User: The target is the RNA-binding protein KhpA.

Target sequence: MKELLETMITPLIKYPEYLNIDVKEEPDKAVYHVIVHQDDVGRVIGKNGRVAKSIRTVVYAANRDKTRKVYVDIM

Starting nanobody, numbered sequentially along its chain: QLQLVESGGGLVQAGGSMRLSCAASGSEKDYPMGWHRQAPGKQRELVAAIFGGITAYDDSVKGRFTISRDNTKNTVYLQMNSLKVEDTAVYYCARLEAENNVLEYYWGQGTQVTVSS

The predicted pose of the binder on its target:
């Protein structure tokens, strides 16, 4: 999952060296905290949040354990 | 009315190549499309996705499979190279849509891919 997020986000950002994805896993959920350079946040969110929505949609589809919820938090 | 029609499956020798096509009827182009596969006795799993020029792949196919989209034909492709017996599955095209964090799938009927050793 972390590598999937890196693959989708890296082409969107100017400063890939600042990309950091931290995961917090619990029995019923996983939260992926995506940290990018502050100048890249708008590119990852996109106009009206459309890019972030597409990223989350693909992550939800890739989640093999449907009993665990997956959250993507972009900072 | 949205319809997704997969084609291009069949029998192929290990190490060979195959291209799957997914024609979509009358759809908007600004949402993710994906290829999923279901091997015998396993759950359906995402293989590749595409949205807005961004592509994503499952690790098991990375470097071997390429997803692409032709907006003029409203068609999504999956180019599969260096095929392995483990790639044998029914491949489904899907439009992926999320609303209020609820994921909806619009599935095609599937196309069988069989890789022989």
């Amino acid at each position: 999952m972390k590598e999937l997020l890196e693959t989708m986000i890296t082409p969107l950002i100017k400063y890939p060296e600042y990309l950091n994805i931290d995961v917090k896993e619990e029995p019923d959920k996983a939260v992926y905290h995506v940290i990018v350079h502050q100048d890249d946040v708008g590119r990852v969110i996109g106009k009206n949040g459309r890019v972030a929505k597409s990223i989350r949609t693909v992550v939800y589809a890739a989640n093999r354990d449907k009993t665990r919820k997956v959250y993507v938090d972009i900072m | 009315q949205l319809q997704l029609v997969e084609s291009g499956g069949g029998l192929v020798q290990a190490g060979g190549s195959m291209r799957l096509s997914c024609a979509a009827s009358g759809s908007e182009k600004d949402y993710p499309m994906g290829w999923h596969r279901q091997a015998p006795g396993k759950q359906r799993e995402l293989v590749a996705a595409i949205f807005g020029g961004i592509t994503a792949y499952d690790d098991s196919v990375k470097g071997r499979f390429t997803i692409s989209r032709d907006n003029t034909k409203n068609t999504v492709y999956l180019q599969m190279n260096s095929l392995k017996v483990e790639d044998t599955a029914v491949y489904y095209c899907a439009r992926l849509e999320a609303e209020n964090n609820v994921l909806e799938y619009y599935w095609g009927q599937g196309t069988q891919v069989t890789v022989s050793s």

Advisor: Every structure and binding effect described here is computed rather than measured.

User: Does A98D favour or disfavour binding?

Advisor: It disfavours predicted binding. The binder's A98, in CDR3, rests against target T57 and makes a backbone hydrogen bond to target K53. Aspartate yields no reliable pose, possibly because its charge is costly to bury there.

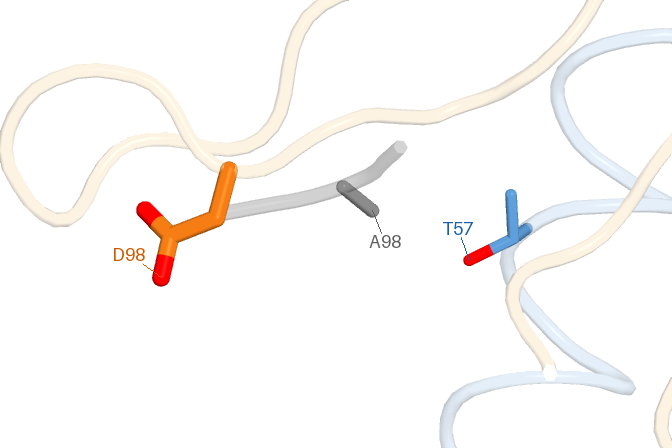
A98D overlaid on the earlier pose near target T57, with the old side chain gray, the new one orange and target residues blue. Each close-up shows one of several predicted models, with close polar atoms joined by dashes; some don't hold up in repeat predictions, and the text doesn't count them.

User: True or false: F51Y would cost the binder some binding.

Advisor: True, binding is predicted to drop. F51 in CDR2 nestles among the target's helical residues M8, S54, I55 and V58. The tyrosine variant cannot be placed confidently, and its hydroxyl may lack room or a partner in this largely nonpolar patch.

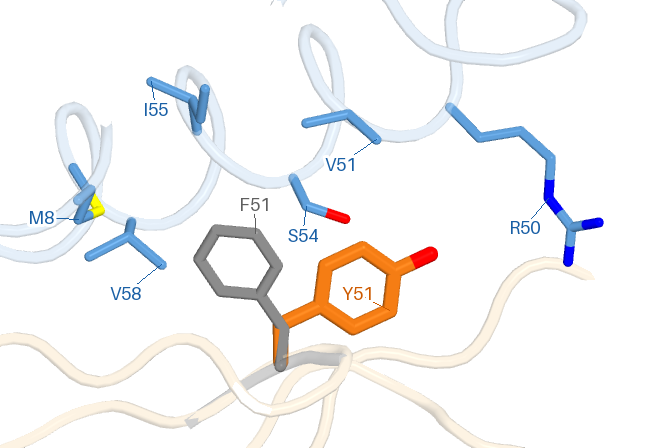
F51Y overlaid on the earlier pose, with target M8, S54, I55 and V58.

User: In which direction does Y105L push binding?

Advisor: Downward, in the prediction. Y105 in CDR3 touches target A61, and with leucine the pose becomes uncertain. A shorter side chain may not replace the ring, though that contact explains little.

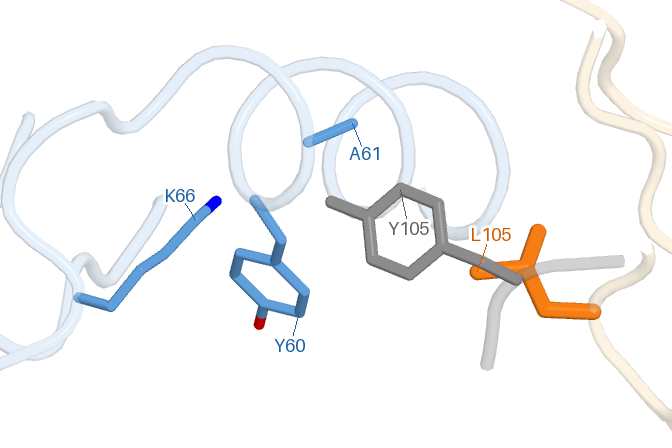
Y105L overlaid on the earlier pose, with target Y60, A61 and K66.

User: Does L103I weaken binding?

Advisor: Yes, it is predicted to. L103 in CDR3 lies against target Y60 and A61, while isoleucine gives no dependable pose. The two are equally large and both nonpolar, so shape is the likely difference.

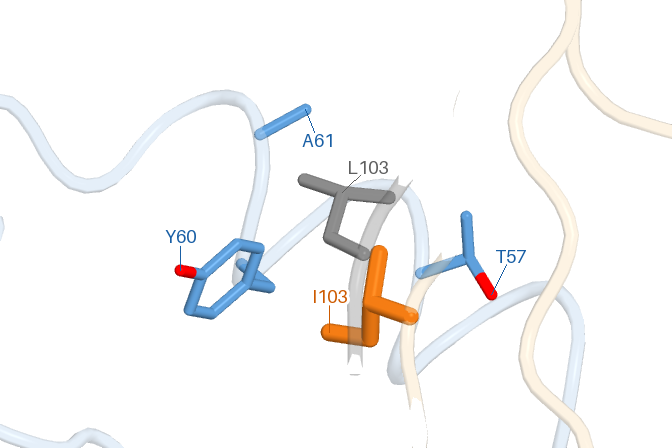
L103I beside target T57, Y60 and A61.

User: Would L96F be worth keeping for binding purposes?

Advisor: No, modelled binding declines with it. L96 in CDR3 meets target A61. Phenylalanine leaves the binder's placement unresolved, perhaps because the ring is too bulky so close to the helix.

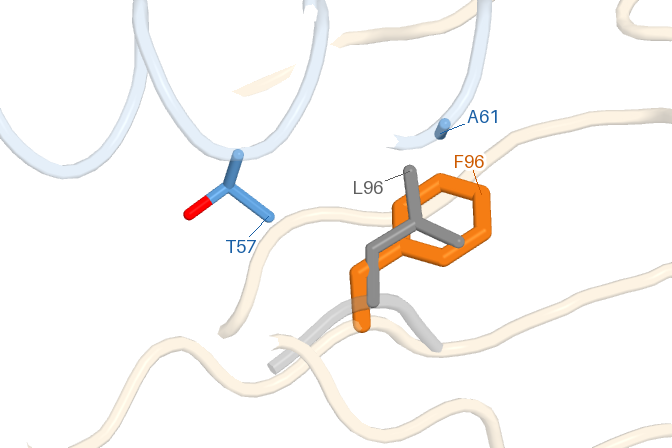
L96F overlaid on the earlier pose, with target T57 and A61.

User: Comment on whether I54W favours or disfavours binding.

Advisor: It disfavours computed binding. The binder's I54, in CDR2, makes hydrophobic contact with target M8 and L12. No convincing complex emerges with tryptophan, which is also hydrophobic but may be too large.

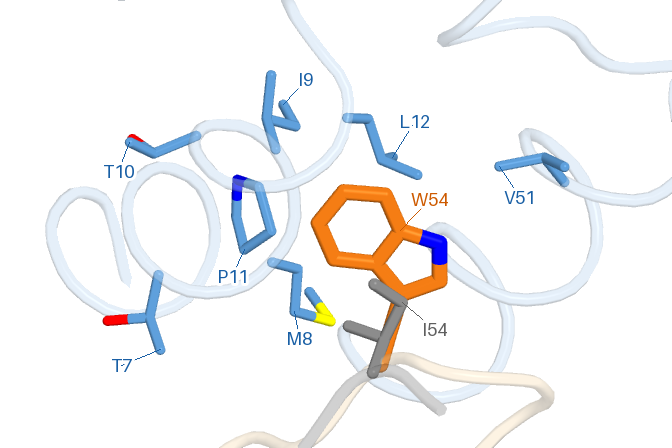
I54W overlaid on the earlier pose, with target M8, P11, L12 and their neighbours.

User: True or false: A49H would sacrifice some binding.

Advisor: True, a loss is expected. A49 in CDR2 sits against target V58, and histidine gives no trustworthy pose. A spot that suits a methyl group plausibly cannot take a polar ring.

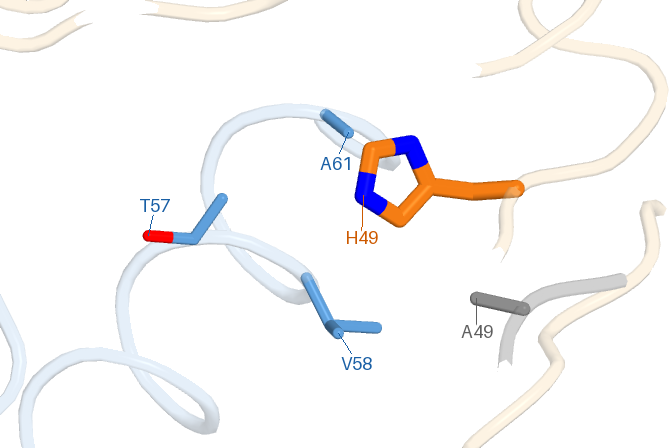
A49H beside target T57, V58 and A61.

User: Which way does L103Y move binding?

Advisor: Downward, as modelled. Leucine's contact with target Y60 and A61 gives way to an uncertain pose. Tyrosine could in principle stack on Y60, but this CDR3 position may lack the space.

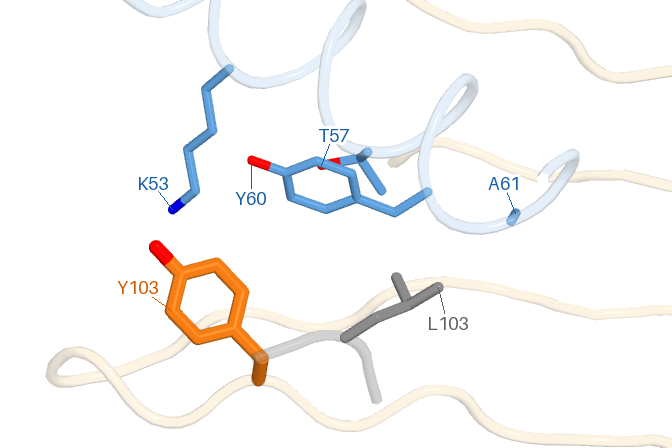
L103Y overlaid on the earlier pose, with target K53, T57, Y60 and A61.

User: Is binding weaker with Y105E?

Advisor: Yes, according to the prediction. The CDR3 ring that touches target A61 becomes a carboxylate, and no reliable pose results. As leucine also fares worse, the ring itself may matter in the starting design.

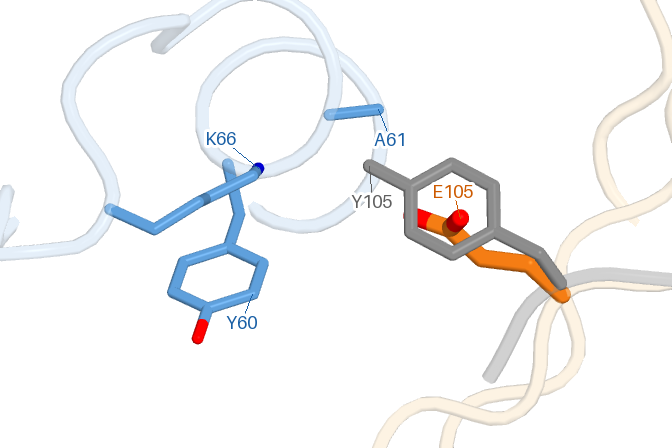
Y105E beside target Y60, A61 and K66.

User: If F51M were adopted, would it be worth keeping?

Advisor: No, predicted binding declines, and the starting design remains the running best. Methionine gives no settled pose. Although nonpolar, its flexible chain may fill the space among target M8, S54, I55 and V58 less well than a flat ring.

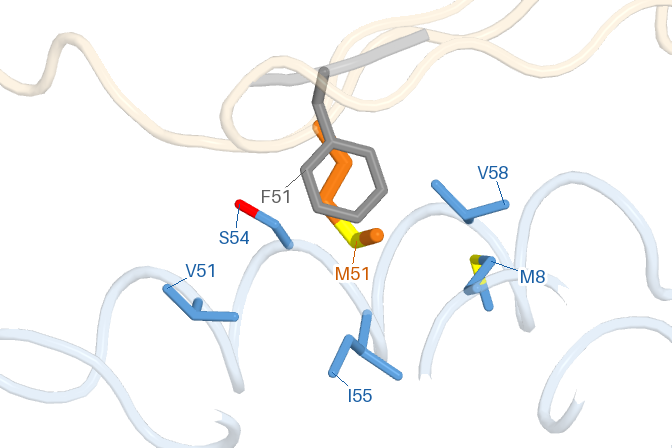
F51M among target M8, V51, S54, I55 and V58.

User: Does A98L favour or disfavour binding?

Advisor: It strongly favours predicted binding, and this variant becomes the running best. Leucine keeps alanine's backbone hydrogen bond to target K53 and its contact with T57, while also reaching R56 and Y60. Elsewhere, binder I54 picks up target P11. The gain probably comes from covering more of the helix with a nonpolar side chain.

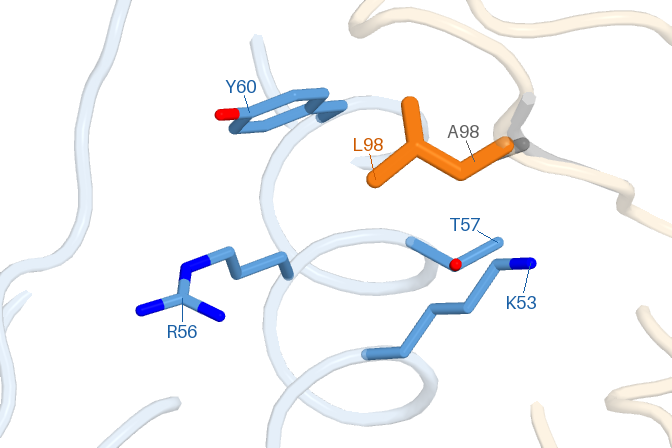
A98L beside target K53, R56, T57 and Y60.

User: True or false: L98Q would cost the running best some binding.

Advisor: True, and the predicted loss is large. Leucine lies across target R56, T57 and Y60, whereas glutamine leaves the pose in doubt. Their similar reach suggests that nonpolar character matters here.

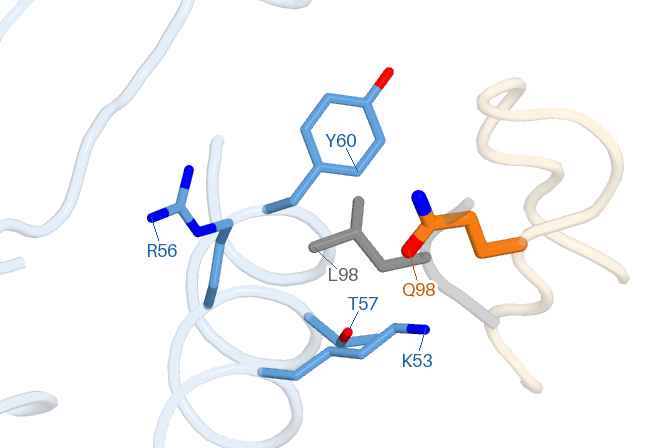
L98Q beside target K53, R56, T57 and Y60.

User: In which direction does L103V push binding?

Advisor: Upward, as computed, so it joins A98L in the running best. Valine retains target Y60 and A61 and adds T57. Binder L98 now leans on target K53 but loses its backbone hydrogen bond to it. A smaller side chain may let CDR3 settle closer, although isoleucine and tyrosine appear only alongside A98, so the comparison is imperfect.

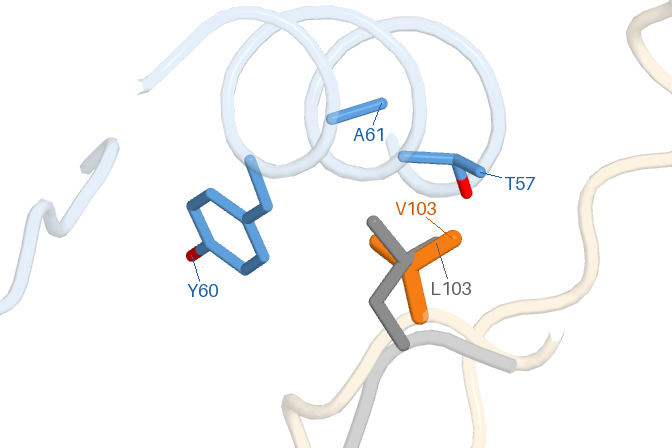
L103V beside target T57, Y60 and A61.

User: Does L98W weaken binding?

Advisor: Yes, predicted binding falls sharply. In the running best, L98 contacts target K53, T57 and Y60, while tryptophan yields no credible pose. Its double ring probably exceeds the room available.

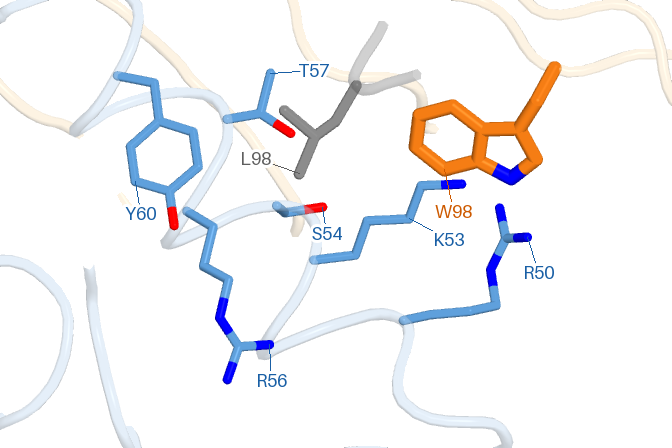
L98W overlaid on the earlier pose, with target K53, R56, T57, Y60 and their neighbours.

User: Would F51I be worth adopting?

Advisor: No, modelled binding declines steeply. The ring's fit against target M8, S54, I55 and V58 gives way to an unreliable pose. Together with tyrosine and methionine, this suggests that the patch prefers a plain aromatic ring.

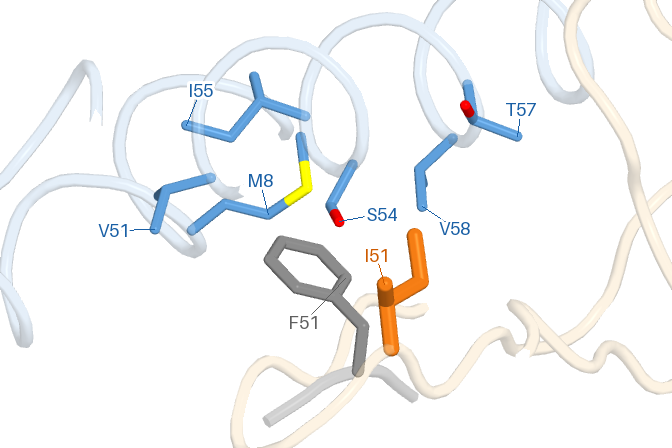
F51I among target M8, V51, S54, I55, T57 and V58.

User: Comment on whether P32V favours or disfavours binding.

Advisor: It favours predicted binding and is carried into the running best. In CDR1, valine touches target S54 and T57 just as proline does. Meanwhile, target T57 gains contact with binder L96 and loses it with L98. These contacts do not clearly explain the gain, though replacing proline may let the backbone relax.

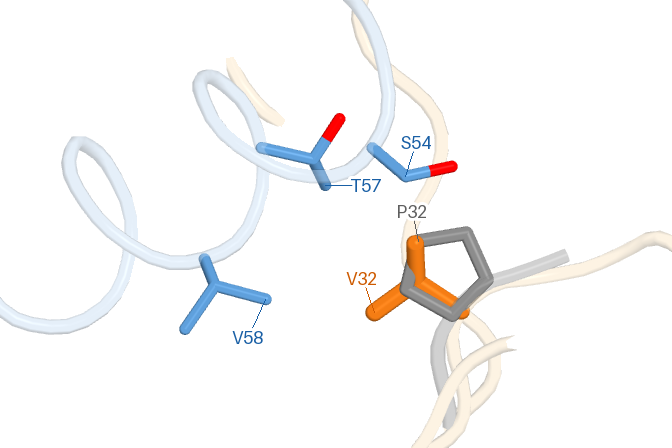
P32V beside target S54, T57 and V58.

User: Which design is best overall?

Advisor: P32V+A98L+L103V, which is predicted to bind far better than the start.

Its sequence: QLQLVESGGGLVQAGGSMRLSCAASGSEKDYVMGWHRQAPGKQRELVAAIFGGITAYDDSVKGRFTISRDNTKNTVYLQMNSLKVEDTAVYYCARLELENNVVEYYWGQGTQVTVSS

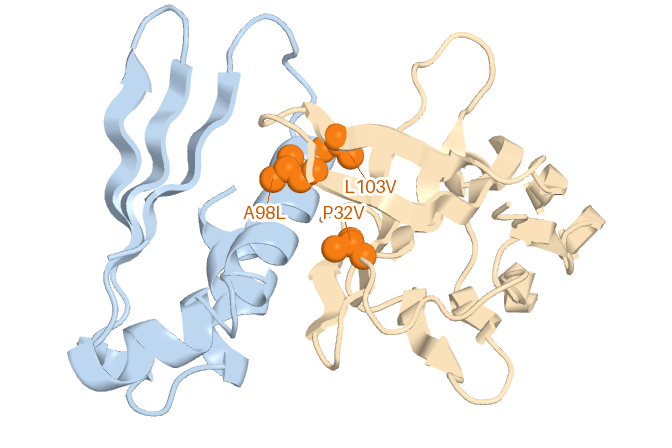
The final complex, with the target pale blue, the binder pale orange and the side chains of P32V+A98L+L103V as orange spheres.

User: What does this target want from a binder?

Advisor: The predictions favour closely fitted nonpolar side chains against its helices. In and near CDR2, that means phenylalanine at binder position 51 against target M8, S54, I55 and V58, isoleucine at 54 against M8, P11 and L12, and a small alanine at 49 against V58.

In CDR3, they favour leucine at 98 against target K53, R56 and Y60, the edit with the largest gain, along with compact valine at 103 against Y60 and A61, and leucine at 96 against T57. In CDR1, valine at 32 suits target S54 and T57. Tyrosine is preferred at binder position 105 in the starting design, although it shows no contact in the final complex.

Binder L46 also rests on target A61 and A62, and binder A56 on target M8. Salt bridges link binder E45 and D58 to target R64, and binder K62 to target E3, which also lies near the like-charged binder D59. No variant tests these positions.

The predictions disfavour aspartate or glutamine at binder position 98, bulky rings at 49, 54, 96, 98 and 103, and each replacement tried for F51 or Y105. Even edits as modest as F51Y and L103I lower predicted binding, so shape appears to matter alongside hydrophobicity.